# Editing an antibody Fv against a colicin D domain protein

The target was a colicin D C-terminal domain-containing protein from Duganella.

Target sequence: MNTGYRWMHFRMKRLQHTFRHARNFGVLGTSNKNTLAAFRRALLAHIASPHTTVLEGYYRNRPVTHFIDLRSGLNVMRGADGYYLSGWRLNERQFGCLLNSGRVGGAKS

Starting heavy (HC) and light (LC) chains, each numbered sequentially: VH: QVQLQQSGTELKKPGASVKISCKATGYSFTSAIFEWIKQRPGHGLEWIGEIVIVALKTNYNENFKGKATFTANTSSNTVYMQLSSLTSEDSAVYYCARFEWSDKRTYWGQGTLVTVSA VL: DIVMTQSQKFMSTSVGDRVSVTCKASQNVGNKLAWYQEKPGQSPKTLIYSATNRVSGVPDRFTGSASGTDFTLTITNVQSEDLAEYFCQQTNAFPYTFGGGTKLEIK

Here is the predicted structure of the unmutated complex.
Amino acid sequence: MNTGYRWMHFRMKRLQHTFRHARNFGVLGTSNKNTLAAFRRALLAHIASPHTTVLEGYYRNRPVTHFIDLRSGLNVMRGADGYYLSGWRLNERQFGCLLNSGRVGGAKS
Amino acid sequence: QVQLQQSGTELKKPGASVKISCKATGYSFTSAIFEWIKQRPGHGLEWIGEIVIVALKTNYNENFKGKATFTANTSSNTVYMQLSSLTSEDSAVYYCARFEWSDKRTYWGQGTLVTVSA
Amino acid sequence: DIVMTQSQKFMSTSVGDRVSVTCKASQNVGNKLAWYQEKPGQSPKTLIYSATNRVSGVPDRFTGSASGTDFTLTITNVQSEDLAEYFCQQTNAFPYTFGGGTKLEIK
């Protein structure tokens, strides 16, 4: 995996579904065309930032690339297909799991 | 608690190199971000850069690229900063500091005085 | 680089007073600002992270606030042990620059 490429694509339904996390990225208000565009821009800015650390790992047993800001706990996940999957501010337990095992969201077992 | 112990005072001639160590105890070394800070009289604190341990990724202040190099030994919980091609402008106290996400604190070492003189 | 300005280098106050230490960023840093306390002979310690959040163990008489690019550390009911230098650091963009510091003297 080339970690120099800090980009991802979006599926609109996925962006809409995960909009519940938008305030973690500074996007306020209800979901609409303008706030979804702002959310997309914030997510792209996050993964492009040199302040984020790129870690290969898993989200619910799916291989993903994590873009984690170790100072804030903000994490964005990109699937193996290059598409945005989800992102939010990790709590302490989630942060520890990410750093120890590369996993977020836990196995359903 | 986290404690950072830096190596001792260095007296160097222009053109030499110096390597400062910073040994960390306490929280998990893997979760740490180590920063290096330069302090000269009249210049305040200058951020030299950081090393992100989980990825061993370095981020340098542009002004210190080529001057400072960061490394880590994870088995000894130690980070290092090497300063190359020393000049009198490099005479300063150098601090290592450790950001720990789990408690949101930055822990500072005691500082290392480097003096460069002919 | 983002310049962090602490216009007051020295402040004097009395036990029980209220004092405010200010820090101004030359551009928007969001909430990515920390406040440190450096007591004489000791290493700095973190008081406030993310502009307004006290780290565990810091007395609630220390309060961080923000308005745009203006950041304030307010100390109420000042105690003799608050004799220290206070400085800010932004972590929004590399290099993570520091304010010049404010030395608080307790009379």

All structures and binding outcomes here are computed predictions, with no experimental measurements behind them.

Step 1. The edit HC N59A was made, and predicted binding was essentially unchanged. This CDR-H2 asparagine had only grazed target P50, and alanine made no lasting contact, so the amide seemed to contribute little. The starting design remained the running best.

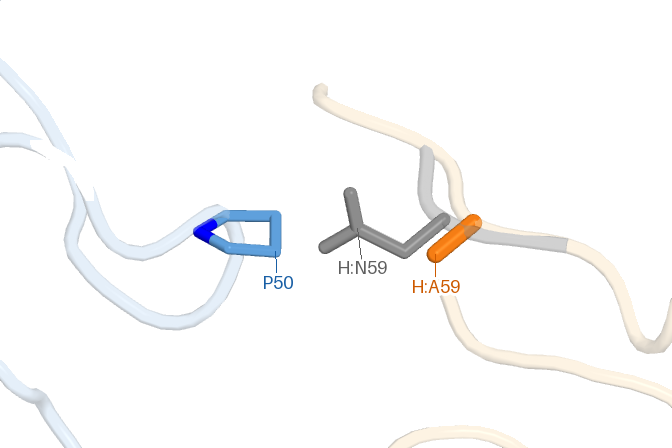
HC N59A near target P50, with the old side chain in gray, the new one in orange and the target in blue. Here and below, any dashes link polar atoms that lie close in one sampled model; only those that persist from model to model count as bonds in the text.

Step 2. The HC I33S variant was built from the running best and was predicted to be the weaker binder. In CDR-H1, I33 had rested against target L70 and R71, whereas serine left the complex without a reliable pose. A small polar side chain probably could not replace that hydrophobic surface, and I33 stayed.

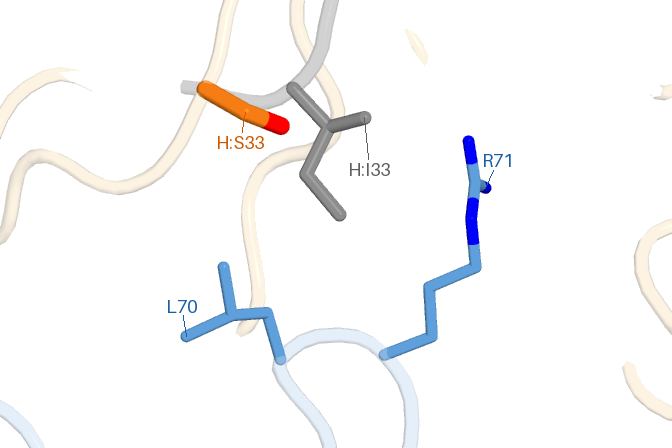
HC I33S with target L70 and R71.

Step 3. With HC T30I, predicted affinity rose above the running best. The CDR-H1 threonine had brushed target L99, and isoleucine brushed both L99 and N100. A more hydrophobic residue may suit the edge of this helix, though such light contacts only partly explain the gain. The edit was carried forward.

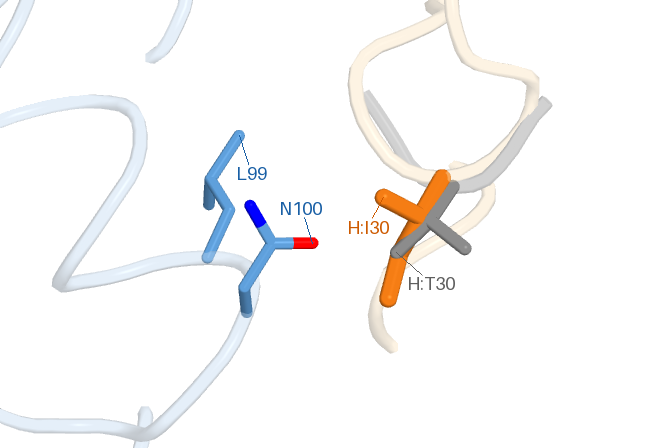
HC T30I with target L99 and N100.

Step 4. When HC S102D was made, the modelled binding was poorer. Serine in CDR-H3 had just reached target E92, and aspartate placed a second negative charge beside that glutamate. Repulsion was the likely cost, and the edit was dropped.

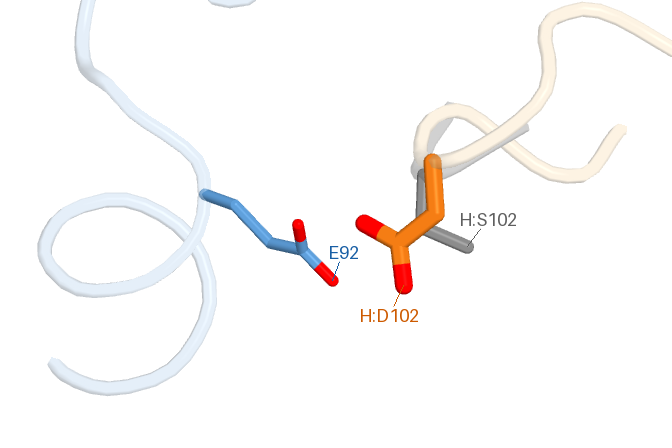
HC S102D beside target E92.

Step 5. The edits HC I33Q/F99Q were made together, and the predicted outcome was a steep decline. I33 had lain against target L70 and R71, and F99 in CDR-H3 against R71. With glutamine at both, no dependable pose emerged. Losing nonpolar support around the arginine was a plausible cause, but the blame could not be divided, and neither edit was kept.

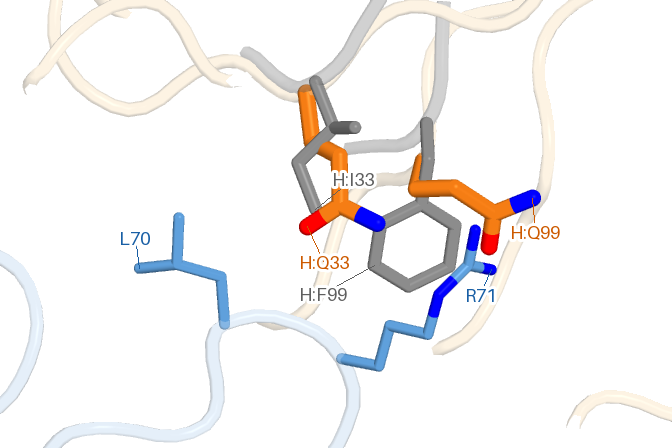
HC I33Q/F99Q with target L70 and R71.

Step 6. The LC N92F variant came out neither stronger nor weaker in the prediction. This CDR-L3 position hydrogen-bonded to target H51 through its own backbone, which probably explains why the side chain could change without penalty. A salt bridge also appeared between LC K32 and target D69, with no evident benefit. N92 stayed.

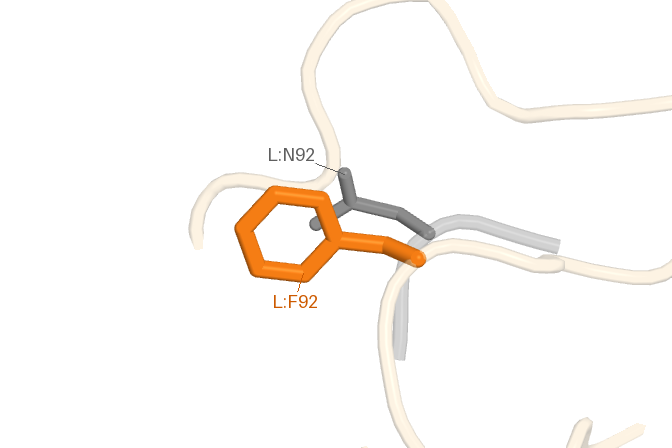
LC N92F, with no target residue close enough to be drawn.

Step 7. For HC S102A, computed affinity stayed level with the running best. Alanine, like serine, only skimmed target E92. The hydroxyl therefore seemed dispensable, which supported charge as the trouble with aspartate. The running best was unchanged.

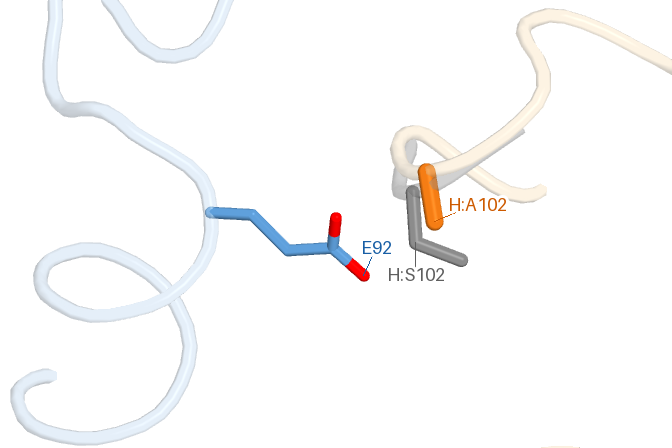
HC S102A beside target E92.

Step 8. With LC F94I in place, binding was expected to be poorer. The CDR-L3 phenylalanine had covered target P50 and H51, while isoleucine reached only H51. HC K57 also sat near the like-charged target R6, as it had in the starting design. A flat ring probably spanned the proline and histidine better than a branched chain could, and F94 stayed.

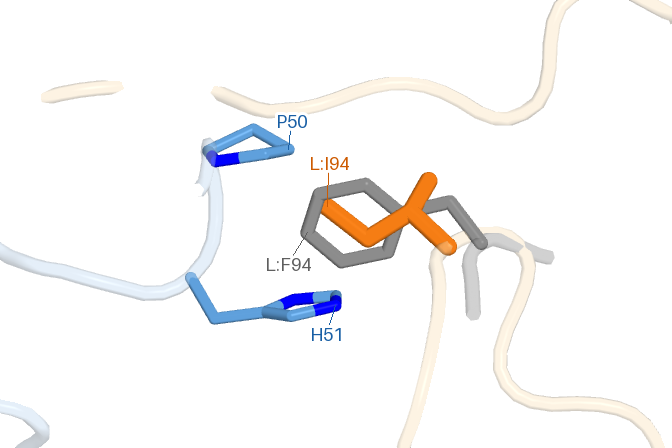
LC F94I with target P50 and H51.

Step 9. The next change was HC I30Y/S102G, and predicted binding fell sharply. Tyrosine kept a faint contact with target L99 but lost N100, while glycine remained at the fringe of target E92. These small differences did not explain so large a drop. The ring may have fitted poorly, or glycine may have loosened CDR-H3, but neither edit was tried alone. Both were discarded.

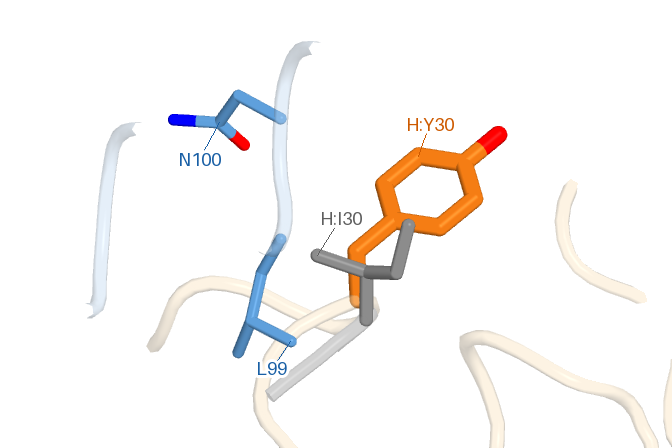
HC I30Y with target L99 and N100.

Step 10. The HC F99V variant was modelled as the weaker binder. Valine still touched target R71, as phenylalanine had, so a lost partner was not the explanation. An aromatic face offers arginine more surface and a possible cation–π interaction, which may be why the smaller hydrophobe fell short. F99 was retained.

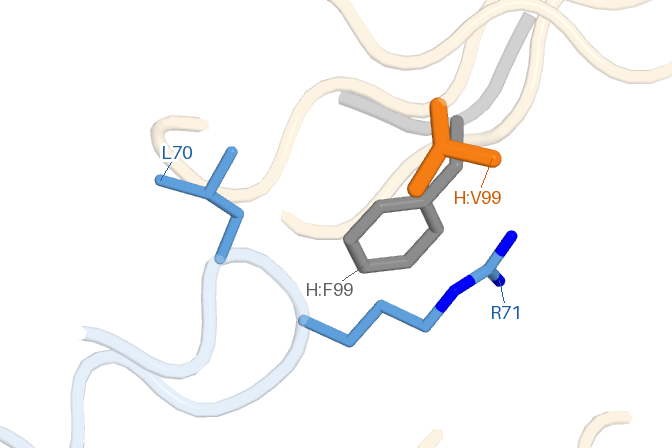
HC F99V with target L70 and R71.

Step 11. With HC V54S, predicted affinity sank far below the running best. This CDR-H2 valine had nestled against target L55, on a strand, and L99, on a helix. The serine variant could not be placed on the target with confidence. The two leucines apparently needed a nonpolar partner, and V54 stayed.

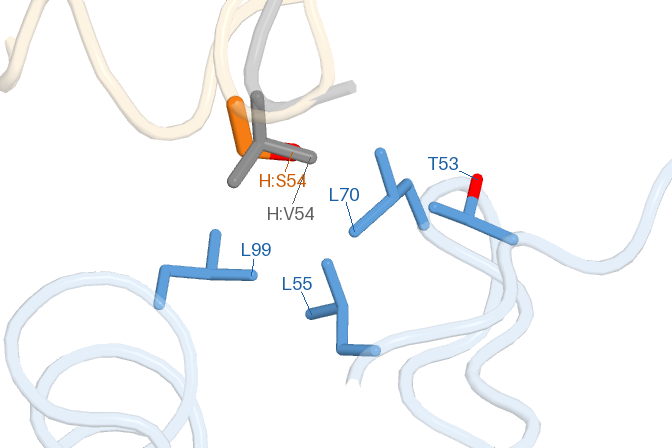
HC V54S with target T53, L55, L70 and L99.

Step 12. When HC S102N was made, binding was predicted to be comparable. Asparagine pressed more fully against target E92 than serine had, to no clear advantage. Since it resembles aspartate in size but is neutral, the result again pointed to charge as the problem in step 4. Serine was kept.

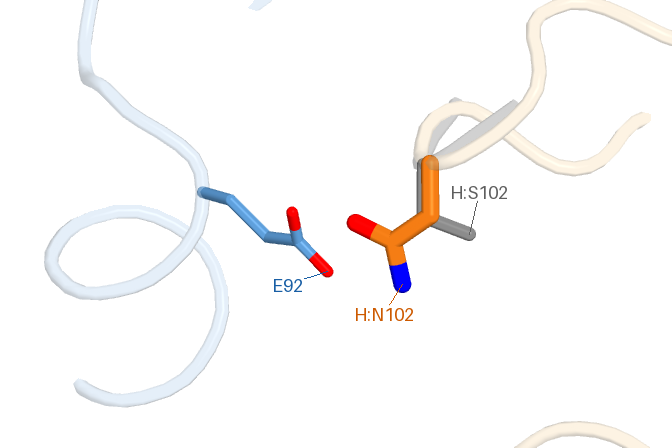
HC S102N beside target E92.

Step 13. HC E50I and LC Y96Q were introduced together, and the computed outcome was a decline. E50 in CDR-H2 had formed a salt bridge with target R71. Y96 in CDR-L3 had hydrogen-bonded to target H51 and leaned on both H51 and R71. The replacements made only glancing contacts, and HC I33 lost its hold on R71 too. Either edit could have done the damage, and both were dropped.

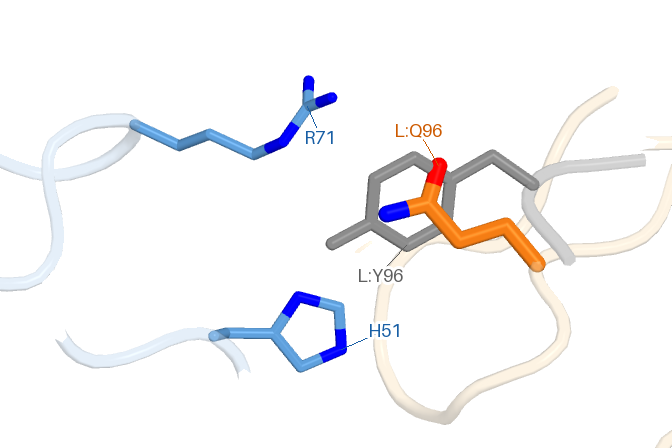
LC Y96Q with target H51 and R71.

Step 14. The HC W101Y variant was predicted to be the stronger binder. The CDR-H3 tryptophan had packed against target R71, S72, G73, N91, E92 and F95, with a hydrogen bond to the S72 backbone. Tyrosine gave up N91 and E92, kept the rest, and added a hydrogen bond to the backbone of target L90. That well-placed polar contact may have outweighed the loss of bulk. This variant became the running best.

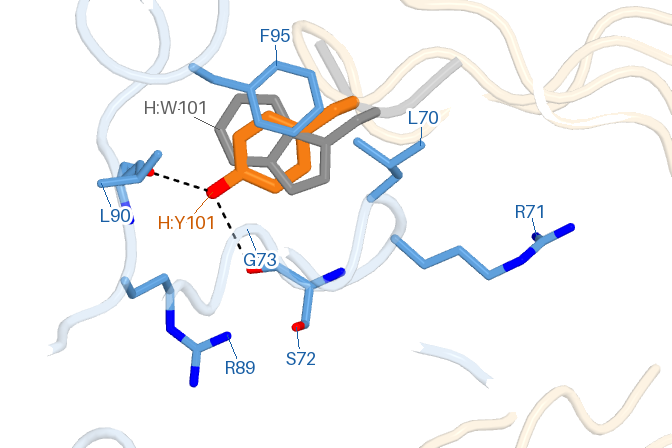
HC W101Y with target L70, R71, S72, G73, R89, L90 and F95.

Step 15. For HC S31E/R105Q, expected affinity rose above the running best. In CDR-H1, S31 had only skirted target F95 and L99, whereas glutamate lay against both and hydrogen-bonded to target N100. Position 105 in CDR-H3 had no stable target contact before or after. Meanwhile, HC Y101 lost its bond to the target S72 backbone, and LC T91 lost contact with target R71. The glutamate's longer reach offered the more visible explanation, but the gain belonged to the pair, and both edits were carried forward.

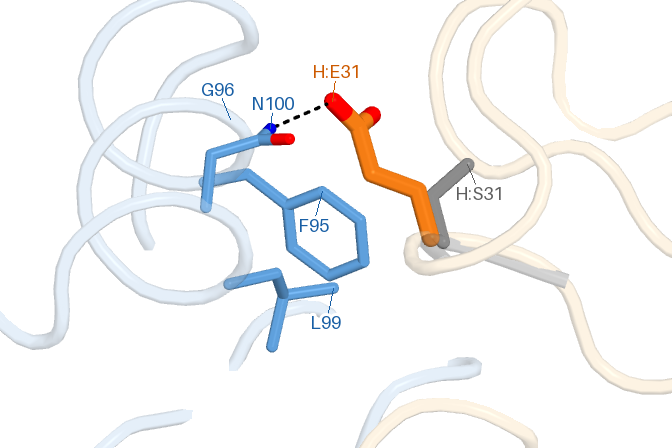
HC S31E with target F95, G96, L99 and N100.

Step 16. With HC S28D and LC Y96P, modelled binding was much poorer. Aspartate in CDR-H1 turned a slight touch on target N100 into a hydrogen bond, and HC Y101 regained its bond to target S72. Proline, however, lost the tyrosine's contacts with target H51 and R71. Nearby, LC N92 lost its backbone bond to H51, and LC F94 came off target P50. Disruption of CDR-L3 seemed the likelier cause, although the edits were not separated. Neither was kept.

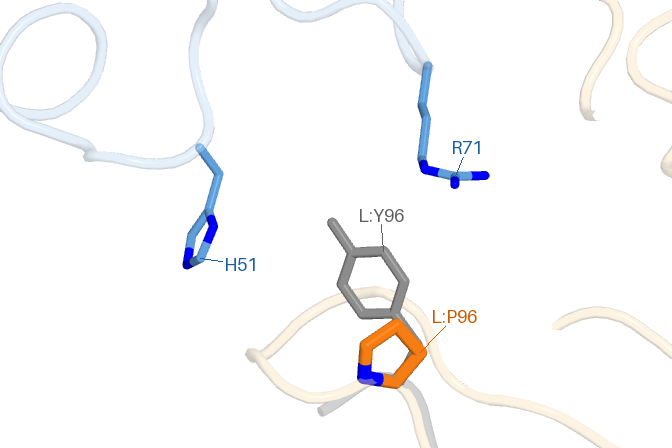
LC Y96P with target H51 and R71.

Step 17. The edit HC V54G was made, and the predicted result was a large decline. Glycine lost target L55 and hardly reached L99, and the pose shifted. HC I30 and E31 settled against target N100, and E31 against G96, but E31 lost its L99 contact and its hydrogen bond, while HC I33 left target R71. As with serine, removing the valine's hydrophobic bulk seemed to unseat the binder. V54 stayed.

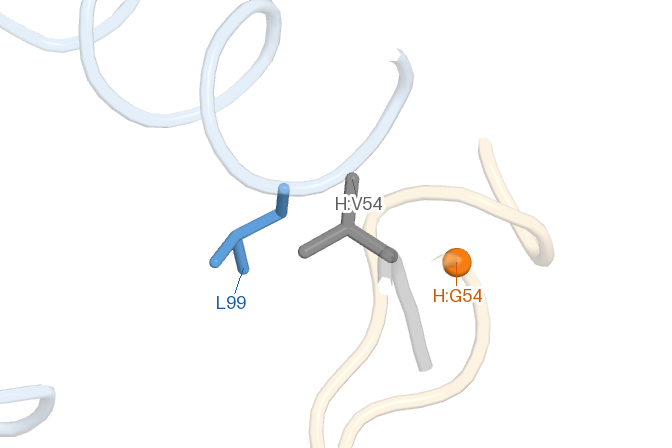
HC V54G near target L99, with the old binder laid onto the new pose.

The best design overall came from step 15 and carried HC T30I/S31E/W101Y/R105Q with an unchanged LC. It had a confidently modelled interface and was predicted to bind far better than the start.

Final sequences: VH: QVQLQQSGTELKKPGASVKISCKATGYSFIEAIFEWIKQRPGHGLEWIGEIVIVALKTNYNENFKGKATFTANTSSNTVYMQLSSLTSEDSAVYYCARFEYSDKQTYWGQGTLVTVSA VL: DIVMTQSQKFMSTSVGDRVSVTCKASQNVGNKLAWYQEKPGQSPKTLIYSATNRVSGVPDRFTGSASGTDFTLTITNVQSEDLAEYFCQQTNAFPYTFGGGTKLEIK

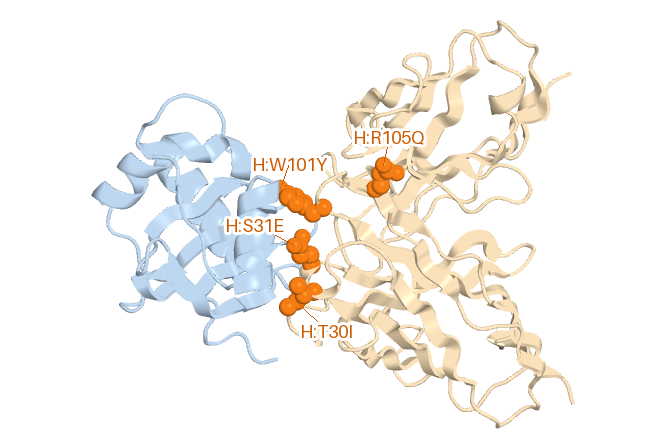
The whole final complex, with the target in pale blue, the binder in pale orange and the side chains that differ from the start as orange spheres.

The predictions favored a binder that surrounded target R71, with salt bridges from HC E35 and E50, a hydrophobe at HC 33 and aromatic rings at HC 99, HC 101 and LC 96. E35 was never varied, and E50 and LC Y96 changed only in paired edits, so their individual importance was less certain. At HC 101, tyrosine was preferred to tryptophan and reached the target L90 backbone.

On either side of the arginine, the models favored HC V54 against target L55 and L99, and the rings of LC F94 and Y96 over the target's P50–H51 loop. Along the helix bearing target F95, L99 and N100, they favored isoleucine at HC 30 and, in combination with HC R105Q, glutamate at HC 31. HC 59 and LC 92 each tolerated the one substitution tried, and HC 102 accepted neutral alanine or asparagine.

The predictions argued against serine or glycine at HC 54, serine at HC 33, trading the rings at HC 99 or LC 94 for smaller branched side chains, and a negative charge at HC 102 beside target E92.